The binder in this example lies across a patch of β-strands and neighboring loops on Cu-Zn superoxide dismutase from Sphingorhabdus. This surface mixes exposed hydrophobic side chains with small polar and charged ones, and the binder, a helical minibinder of 72 residues, meets it with helices 2 and 3. All structures and effects described here come from computational prediction, and no binding has been measured.

Target sequence: MNRKLILLLAIAPLAACKSLEKPQSKADARADMAAASLRYTDGSGIAKFLQEKGGVRGKLWLQVPRKGNYAMHVHAVGKCEGPDFSSAGPHWNPETKKHGLDNPAGPHKGDLPNIEAYSDINVVVDFFLPDVRLKGEGGMLDADGAALVIHERADDNITDPSGNSGKRIVCGVINRE

Starting binder: MSLREKVEKFAEEIIEELKNKDLSEEDLEKLKKRFREKMREFAHEALDQGLGKEFGKLHSEVMKKLKEARKQ

In silico complex, binder last:
Amino acid sequence: MNRKLILLLAIAPLAACKSLEKPQSKADARADMAAASLRYTDGSGIAKFLQEKGGVRGKLWLQVPRKGNYAMHVHAVGKCEGPDFSSAGPHWNPETKKHGLDNPAGPHKGDLPNIEAYSDINVVVDFFLPDVRLKGEGGMLDADGAALVIHERADDNITDPSGNSGKRIVCGVINRE
Amino acid sequence: MSLREKVEKFAEEIIEELKNKDLSEEDLEKLKKRFREKMREFAHEALDQGLGKEFGKLHSEVMKKLKEARKQ
Repeated sequence: MNRKLILLLAIAPLAACKSLEKPQSKADARADMAAASLRYTDGSGIAKFLQEKGGVRGKLWLQVPRKGNYAMHVHAVGKCEGPDFSSAGPHWNPETKKHGLDNPAGPHKGDLPNIEAYSDINVVVDFFLPDVRLKGEGGMLDADGAALVIHERADDNITDPSGNSGKRIVCGVINRE
Repeated sequence: MSLREKVEKFAEEIIEELKNKDLSEEDLEKLKKRFREKMREFAHEALDQGLGKEFGKLHSEVMKKLKEARKQ
């Protein structure tokens, strides 16, 4: 008698346990992160992406082939087939804007500041992608995925389609961790 | 073991293999690949710990040592 009534009241707390099905487990914490292994002939790098409130934080270590400035962009397809990396597709541009951080009609969502390697070919960069989600509809890692691409020259930050940045020399598929 | 200690220990292993003057081009390419793969693993750890700049400097130090070992 009392056990049946207690079981019915326990069902109400089980409905509250519905919030416990939202896993804030280790698996969900890893869903908030991604990484790209960056490859080219004589060097390597790694980029890490972390979902934050308001956007995606990026951290990069990269060995560039020589001192100088290099363009870096998120590209729309998660493929890095060499030698030209055309498989990565165009810059990630879900809002159909023009290229360039300095372009009033831009930027692409995938446009990022240049990598500056003046004193050392080992570069460490923190960057931020505002109003970006790693996962979900319209997110950076949609059905086509995404790739991080470094170009041989600096981005001029205004000229379509890639800021006169030249050839793609480094590519890494951005994978969820 | 600290990240620096891990990197230095691994670098010494690579340097020791580079001292073998009978390395073929194929052996050298395998060694370079192994070095690059391991350095990415260390970089991944460094970035997770907020040690990116420290790792960048350490990588430069290791590269200098490897270049010297190859000049023999």

At the start, binder helix 2 runs from the loop around target G43 and S44 to the strands bearing target I46, K48 and K59. Helix 3 lies against target W61 and reaches target D120 and N122. Each mutant is made from the baseline, the best design so far, and compared with it. Mutations always refer to the binder.

## Mutant 1: D48W and G56W

With D48W in helix 2 and G56W in helix 3, the design is predicted to bind far worse. In the baseline, binder D48 forms a salt bridge with target K48, and binder G56 grazes target W61 and N122. The mutant has no reliable modelled pose. Losing the charge pair could be costly, as could putting a large ring where glycine lets the helix approach closely, but the two effects cannot be separated.

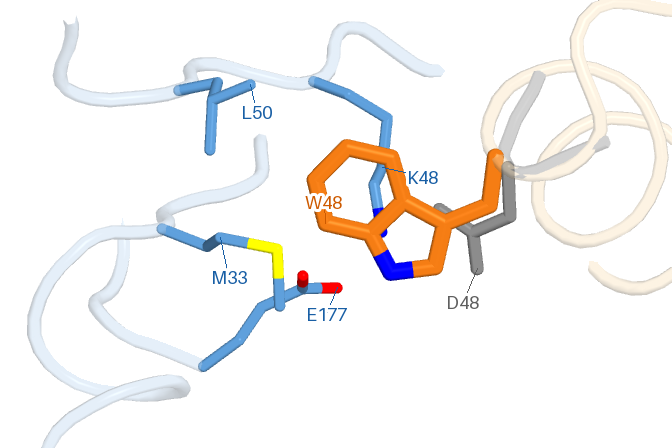
D48W is laid onto the baseline pose near target K48, L50 and E177, with the old side chain gray, the new one orange and target residues blue. Each close-up shows one of several predicted models, with close polar atoms joined by dashes; some don't hold up in repeat predictions, and the text doesn't count them.

## Mutant 2: M39A and H44F

The helix 2 pair M39A and H44F is expected to give a weaker binder. Binder H44 rests on target I46 and K48 and hydrogen bonds to target K48 and E177. Phenylalanine keeps the packing and reaches target A35, but cannot make those bonds. Alanine at 39 gives up methionine's light touch on target W61. The binder also shifts, and its R36 leaves target G43. Either mutation could be responsible.

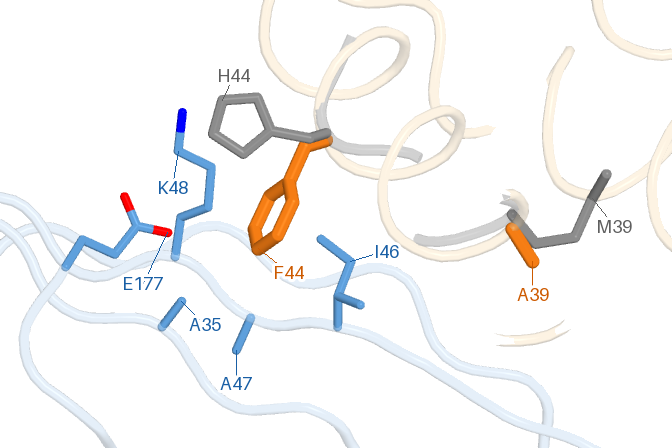
H44F and M39A are shown with target A35, I46, K48 and E177, the old binder laid onto the new pose.

## Mutant 3: L47A and F55R

Combining L47A in helix 2 with F55R in helix 3 makes binding much less likely, by the model. Binder L47 normally sits against target I46, K48, K59 and L60, while binder F55 lies on target W61. No dependable pose remains. Shortening one hydrophobic side chain and replacing the other with a charged one probably strips the interface of much of its nonpolar center.

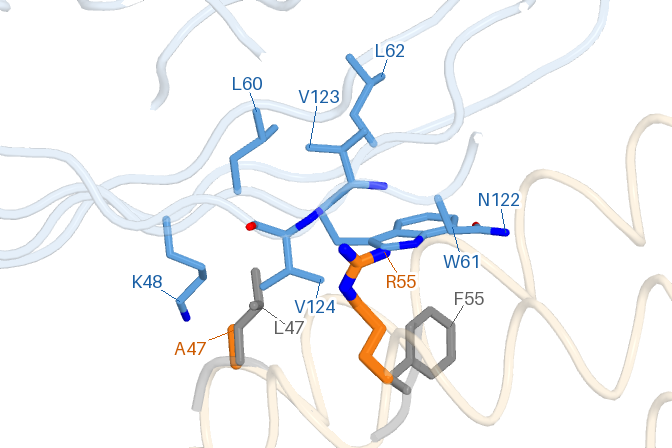
L47A and F55R are laid onto the baseline pose near target K48, L60, W61 and V124.

## Mutant 4: H59Q

H59Q, in helix 3, is predicted to destabilize the complex severely. Binder H59 packs against target W61 and N122 and hydrogen bonds to the latter. With glutamine, the model cannot place the binder with confidence. Glutamine can also donate and accept hydrogen bonds, so polarity alone seems insufficient: the flat, rigid histidine ring may be needed to pack and bond at once.

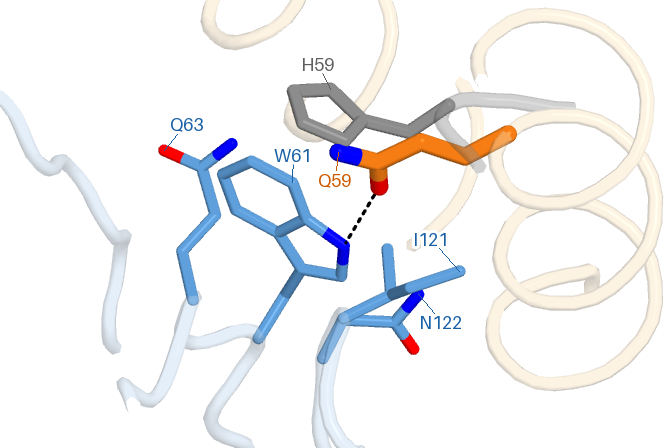
H59Q is shown with target W61, Q63, I121 and N122.

## Mutant 5: F55L

The helix 3 mutant F55L is expected to be a much weaker binder. It removes the phenyl ring that lies on target W61, and the pose again becomes uncertain. Leucine is hydrophobic too, which suggests that the tryptophan needs a broad aromatic partner. The loss of this ring could also be enough to explain mutant 3, leaving the separate cost of L47A unknown.

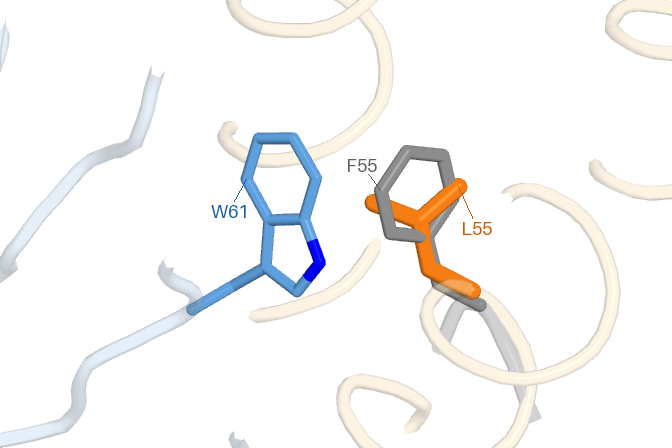
F55L is laid onto the baseline pose beside target W61.

## Mutant 6: R36E and R40S

Together, R36E and R40S in helix 2 are predicted to bind worse. In the baseline, binder R36 touches target G43 and S44, and binder R40 stretches over target S37, R39, S44 and G45. That brings two positive charges, binder R40 and target R39, close together.

The mutant removes this pairing, and its E36 forms a salt bridge with target R39. However, serine at 40 only brushes target S37 and I46, and the pose moves so that binder H59 loses target N122. The lost packing apparently outweighs the better charge match. The baseline is still the starting design.

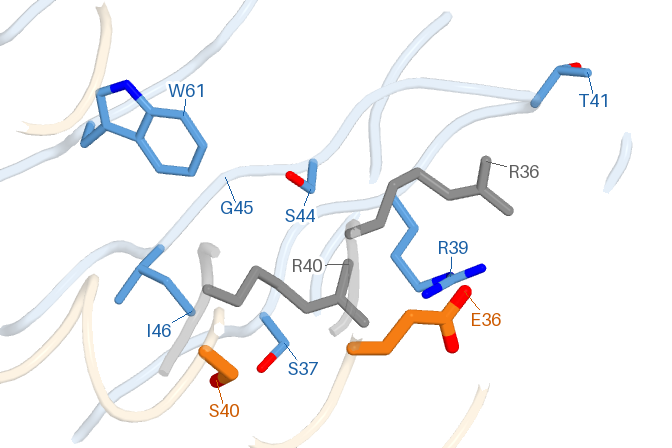
R36E and R40S are shown with target S37, R39, S44, G45 and I46.

## Mutant 7: R36H

R36H, in helix 2, leaves predicted binding about the same and is not adopted. Histidine keeps the contact with target G43 and loses the one with target S44. Arginine's length and charge therefore seem dispensable beside this loop.

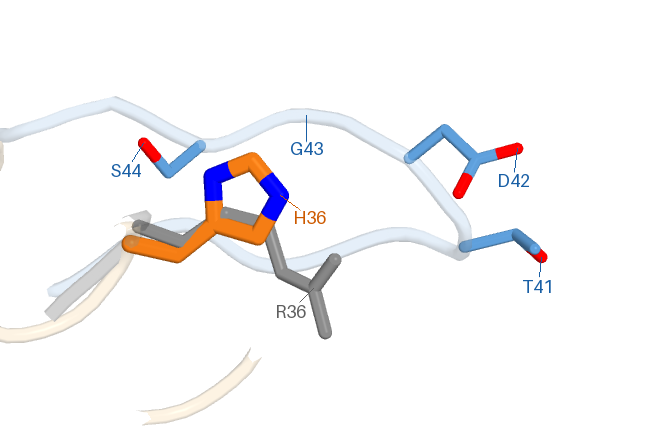
R36H is shown with target T41, D42, G43 and S44.

## Mutant 8: R40F

On its own, R40F in helix 2 is predicted to destabilize the complex. Phenylalanine packs on target S37, S44 and I46, giving up arginine's contacts with target R39 and G45. The binder shifts, its R36 leaves target G43, and its H59 trades the hydrogen bond to target N122 for one to target S44. A flexible arginine may fit this stretch of small residues better than a rigid ring, despite the nearby positive charge.

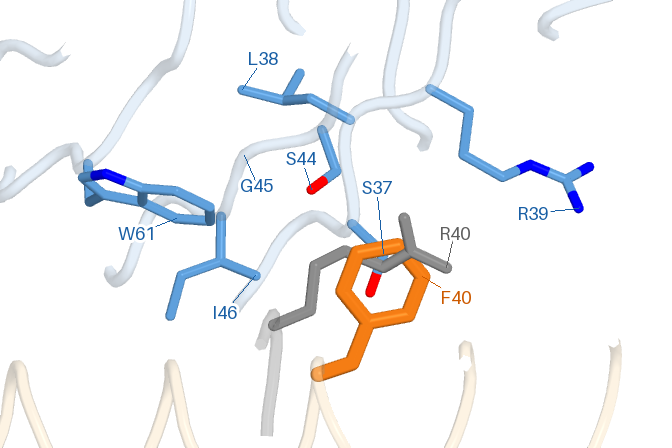
R40F is shown with target S37, R39, S44, G45 and I46.

## Mutant 9: R36K and R40M

A design carrying R36K and R40M in helix 2 is less likely to bind, by the model. Lysine at 36 touches target D42 in place of G43 and S44. Methionine at 40 covers target S37, G45 and I46, and binder H44 loses its hydrogen bond to target E177. Since position 36 tolerates histidine, suspicion falls on R40M, though it is not isolated. If it is the cause, length and flexibility are not enough, and arginine's polar tip matters too.

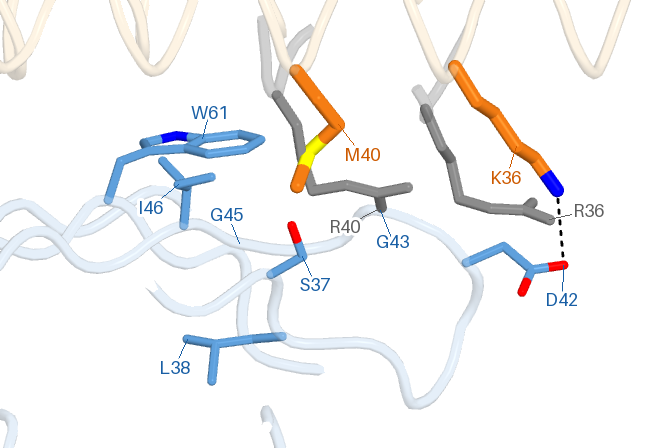
R36K and R40M are shown with target S37, D42, G43, G45 and I46.

## Mutant 10: H44S

H44S, in helix 2, is expected to be a much stronger binder. Serine keeps the hydrogen bond to target K48, while shedding histidine's packing on target I46 and K48 and its bond to target E177. Binder R40 now reaches target I46.

The contacts alone do not explain so large a gain. One possibility is that a ring at position 44 crowds the strand, whereas serine lets the helix settle and still bonds to the lysine. This would also fit the phenylalanine in mutant 2. H44S joins the baseline.

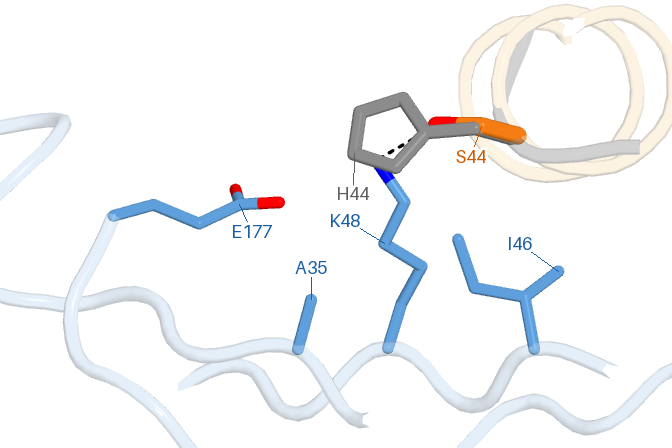
H44S is shown with target A35, I46, K48 and E177.

## Mutant 11: G52L

Introducing G52L into helix 3 is predicted to destabilize the complex greatly. Glycine makes only glancing contact with target V124, whereas leucine packs on both target V124 and W61. But the pose shifts, with binder L47 leaving target L60 and binder R40 moving from target I46 to S44. The branched side chain may act as a wedge, making local contacts at the expense of the overall fit.

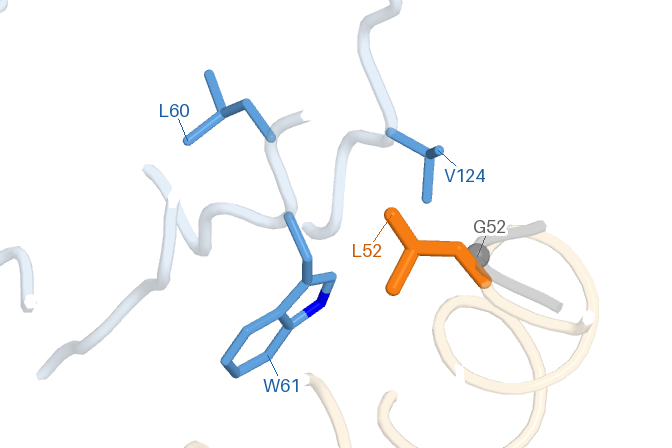
G52L is shown with target L60, W61 and V124.

## Mutant 12: R36Y and G52E

R36Y in helix 2, paired with G52E in helix 3, produces no clear change in predicted binding. Where arginine touched only target G43, tyrosine packs on target D42 and G43 and hydrogen bonds to the backbone of D42, while its own backbone bonds to target S44. Glutamate at 52 lies on target V124 and forms a salt bridge with target K59. Binder K32 also pairs with target D42.

Against these gains, binder R40 loses target I46 and binder L47 loses target L60. Position 52 evidently can hold a side chain, perhaps because glutamate can turn toward the lysine in a way leucine does not. The baseline is unchanged.

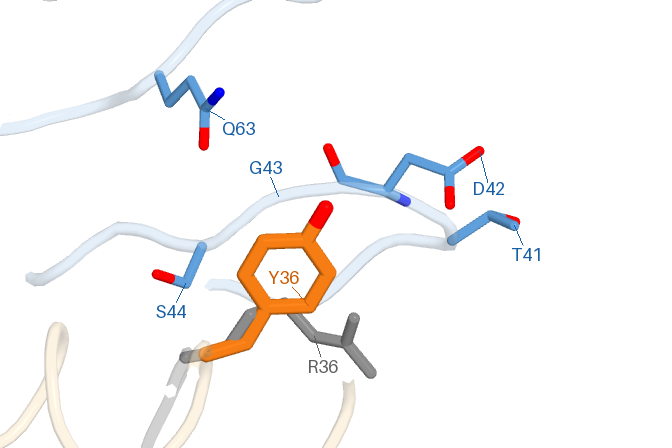
R36Y is shown with target D42, G43, S44 and Q63.

## Mutant 13: K33E and R36Y

With K33E and R36Y, both in helix 2, the design is predicted to bind better. Binder K33 has no lasting contact with the target, but glutamate forms a salt bridge with target R39. Tyrosine at 36 spreads over target R39, D42, G43 and S44 and bonds to the backbone of D42. Binder K32 again pairs with target D42, and binder R40 loses target I46.

Matching the local charges while covering the loop with a ring plausibly explains the gain, although neither mutation is tested alone. Both enter the baseline alongside H44S.

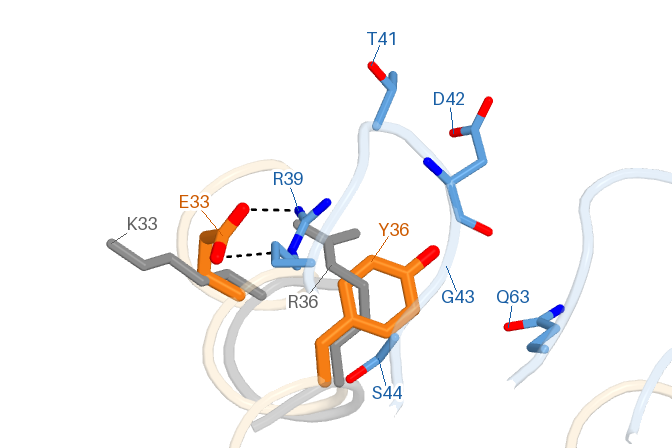
K33E and R36Y are shown with target R39, D42, G43 and S44.

## Mutant 14: A11G and S60A

A11G in helix 1 and S60A in helix 3 together make binding more likely, by the model. Position 11 has no steady target contact before or after. At 60, serine's hydrogen bonds to target D120 and N122 give way to alanine packing on target I121. The backbones of binder G56 and Y36 gain hydrogen bonds to target N122 and S44, respectively, and binder M39 settles on target W61. Binder Y36 leaves target R39, and binder H59 packs less against target N122.

A small nonpolar side chain may seat helix 3 better beside the isoleucine, but an indirect effect of A11G cannot be excluded. Both mutations are carried forward.

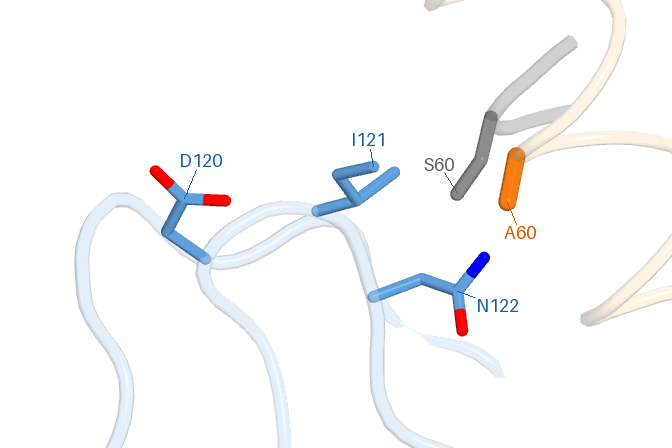
S60A is shown with target D120, I121 and N122.

## Mutant 15: R40F and M63T

The mutant with R40F in helix 2 and M63T in helix 3 is expected to be a far weaker binder. Phenylalanine exchanges arginine's contact with target G45 for one with target I46, while keeping target S37. Threonine loses methionine's packing on target I121. As the pose shifts, binder Y36 gives up its hold on target D42, G43 and S44. R40F also displaces position 36 in mutant 8, so it probably contributes here, and M63T may add to the cost.

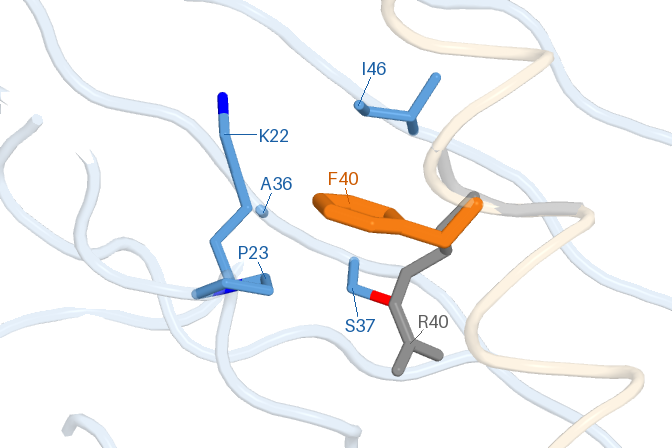
R40F is shown with target A36, S37 and I46, the old binder laid onto the new pose.

## Mutant 16: G52E

Alone, G52E in helix 3 is predicted to bind about as well as the baseline. Glutamate again pairs with target K59 and packs on target V124, which glycine only skims. The pose shifts, however, and binder M39 and L47 lose target W61 and L60, respectively. The gains and losses seem to cancel, and glycine stays.

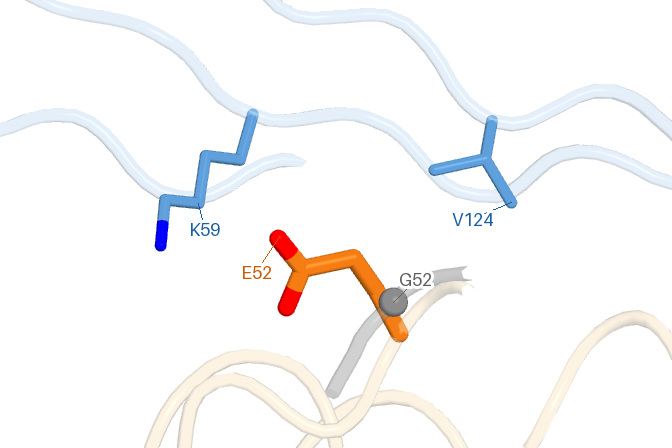
G52E is shown with target K59 and V124.

## Mutant 17: M63V

M63V, in helix 3, has little effect on the predicted stability of the complex. Valine packs on target I121 as methionine does, suggesting that a shorter nonpolar side chain suffices. Threonine is similar in shape but polar, and lacks this contact in mutant 15, although R40F clouds that comparison. The baseline keeps methionine.

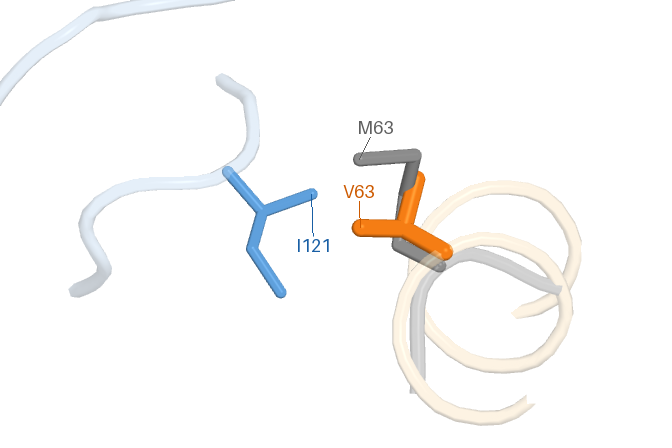
M63V is shown with target I121, the old binder laid onto the new pose.

## The resulting design

The best design is mutant 14, which carries A11G, K33E, R36Y, H44S and S60A. It is predicted to bind far better than the starting design, and its interface is modelled with confidence.

Final binder: MSLREKVEKFGEEIIEELKNKDLSEEDLEKLKERFYEKMREFASEALDQGLGKEFGKLHAEVMKKLKEARKQ

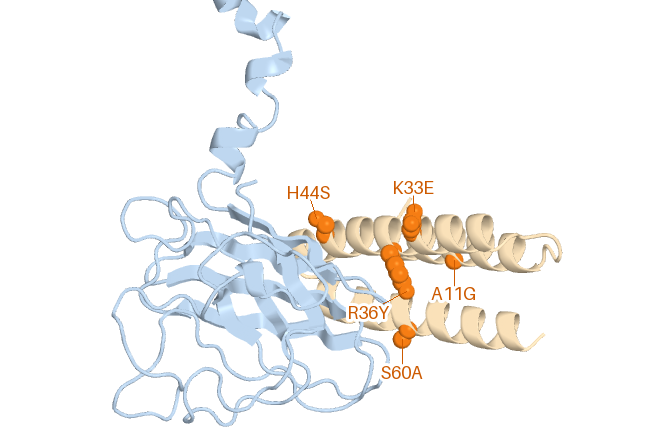
The whole final complex is shown with the target pale blue, the binder pale orange and the side chains that differ from the start as orange spheres.

## What the target wants

The predictions favor an interface built around target W61, with binder F55 and H59 supplying rings and binder M39 and A43 packing alongside. Leucine at 55 and glutamine at 59 each carry a large predicted cost. Binder L47 on the neighboring strands, D48 paired with target K48, and G56 close to target N122 also appear worth keeping, though each is changed only in combination.

Along helix 2, the predictions favor a small hydrogen-bonding serine at 44 facing target K48, and arginine at 40 over target S37 and G45. Tyrosine at 36 suits the loop from target D42 to S44 and improves predicted binding when combined with glutamate at 33, although that glutamate's salt bridge is not among the final design's contacts. Beside target I121, nonpolar side chains are favored: alanine at 60, which arrives with A11G, and methionine or valine at 63.

The changes to avoid are a ring at 44, leucine at 52, and serine, methionine or phenylalanine at 40. On this surface, a new salt bridge or hydrophobic contact tends to bring no predicted benefit when it moves the helices off the contacts they already hold.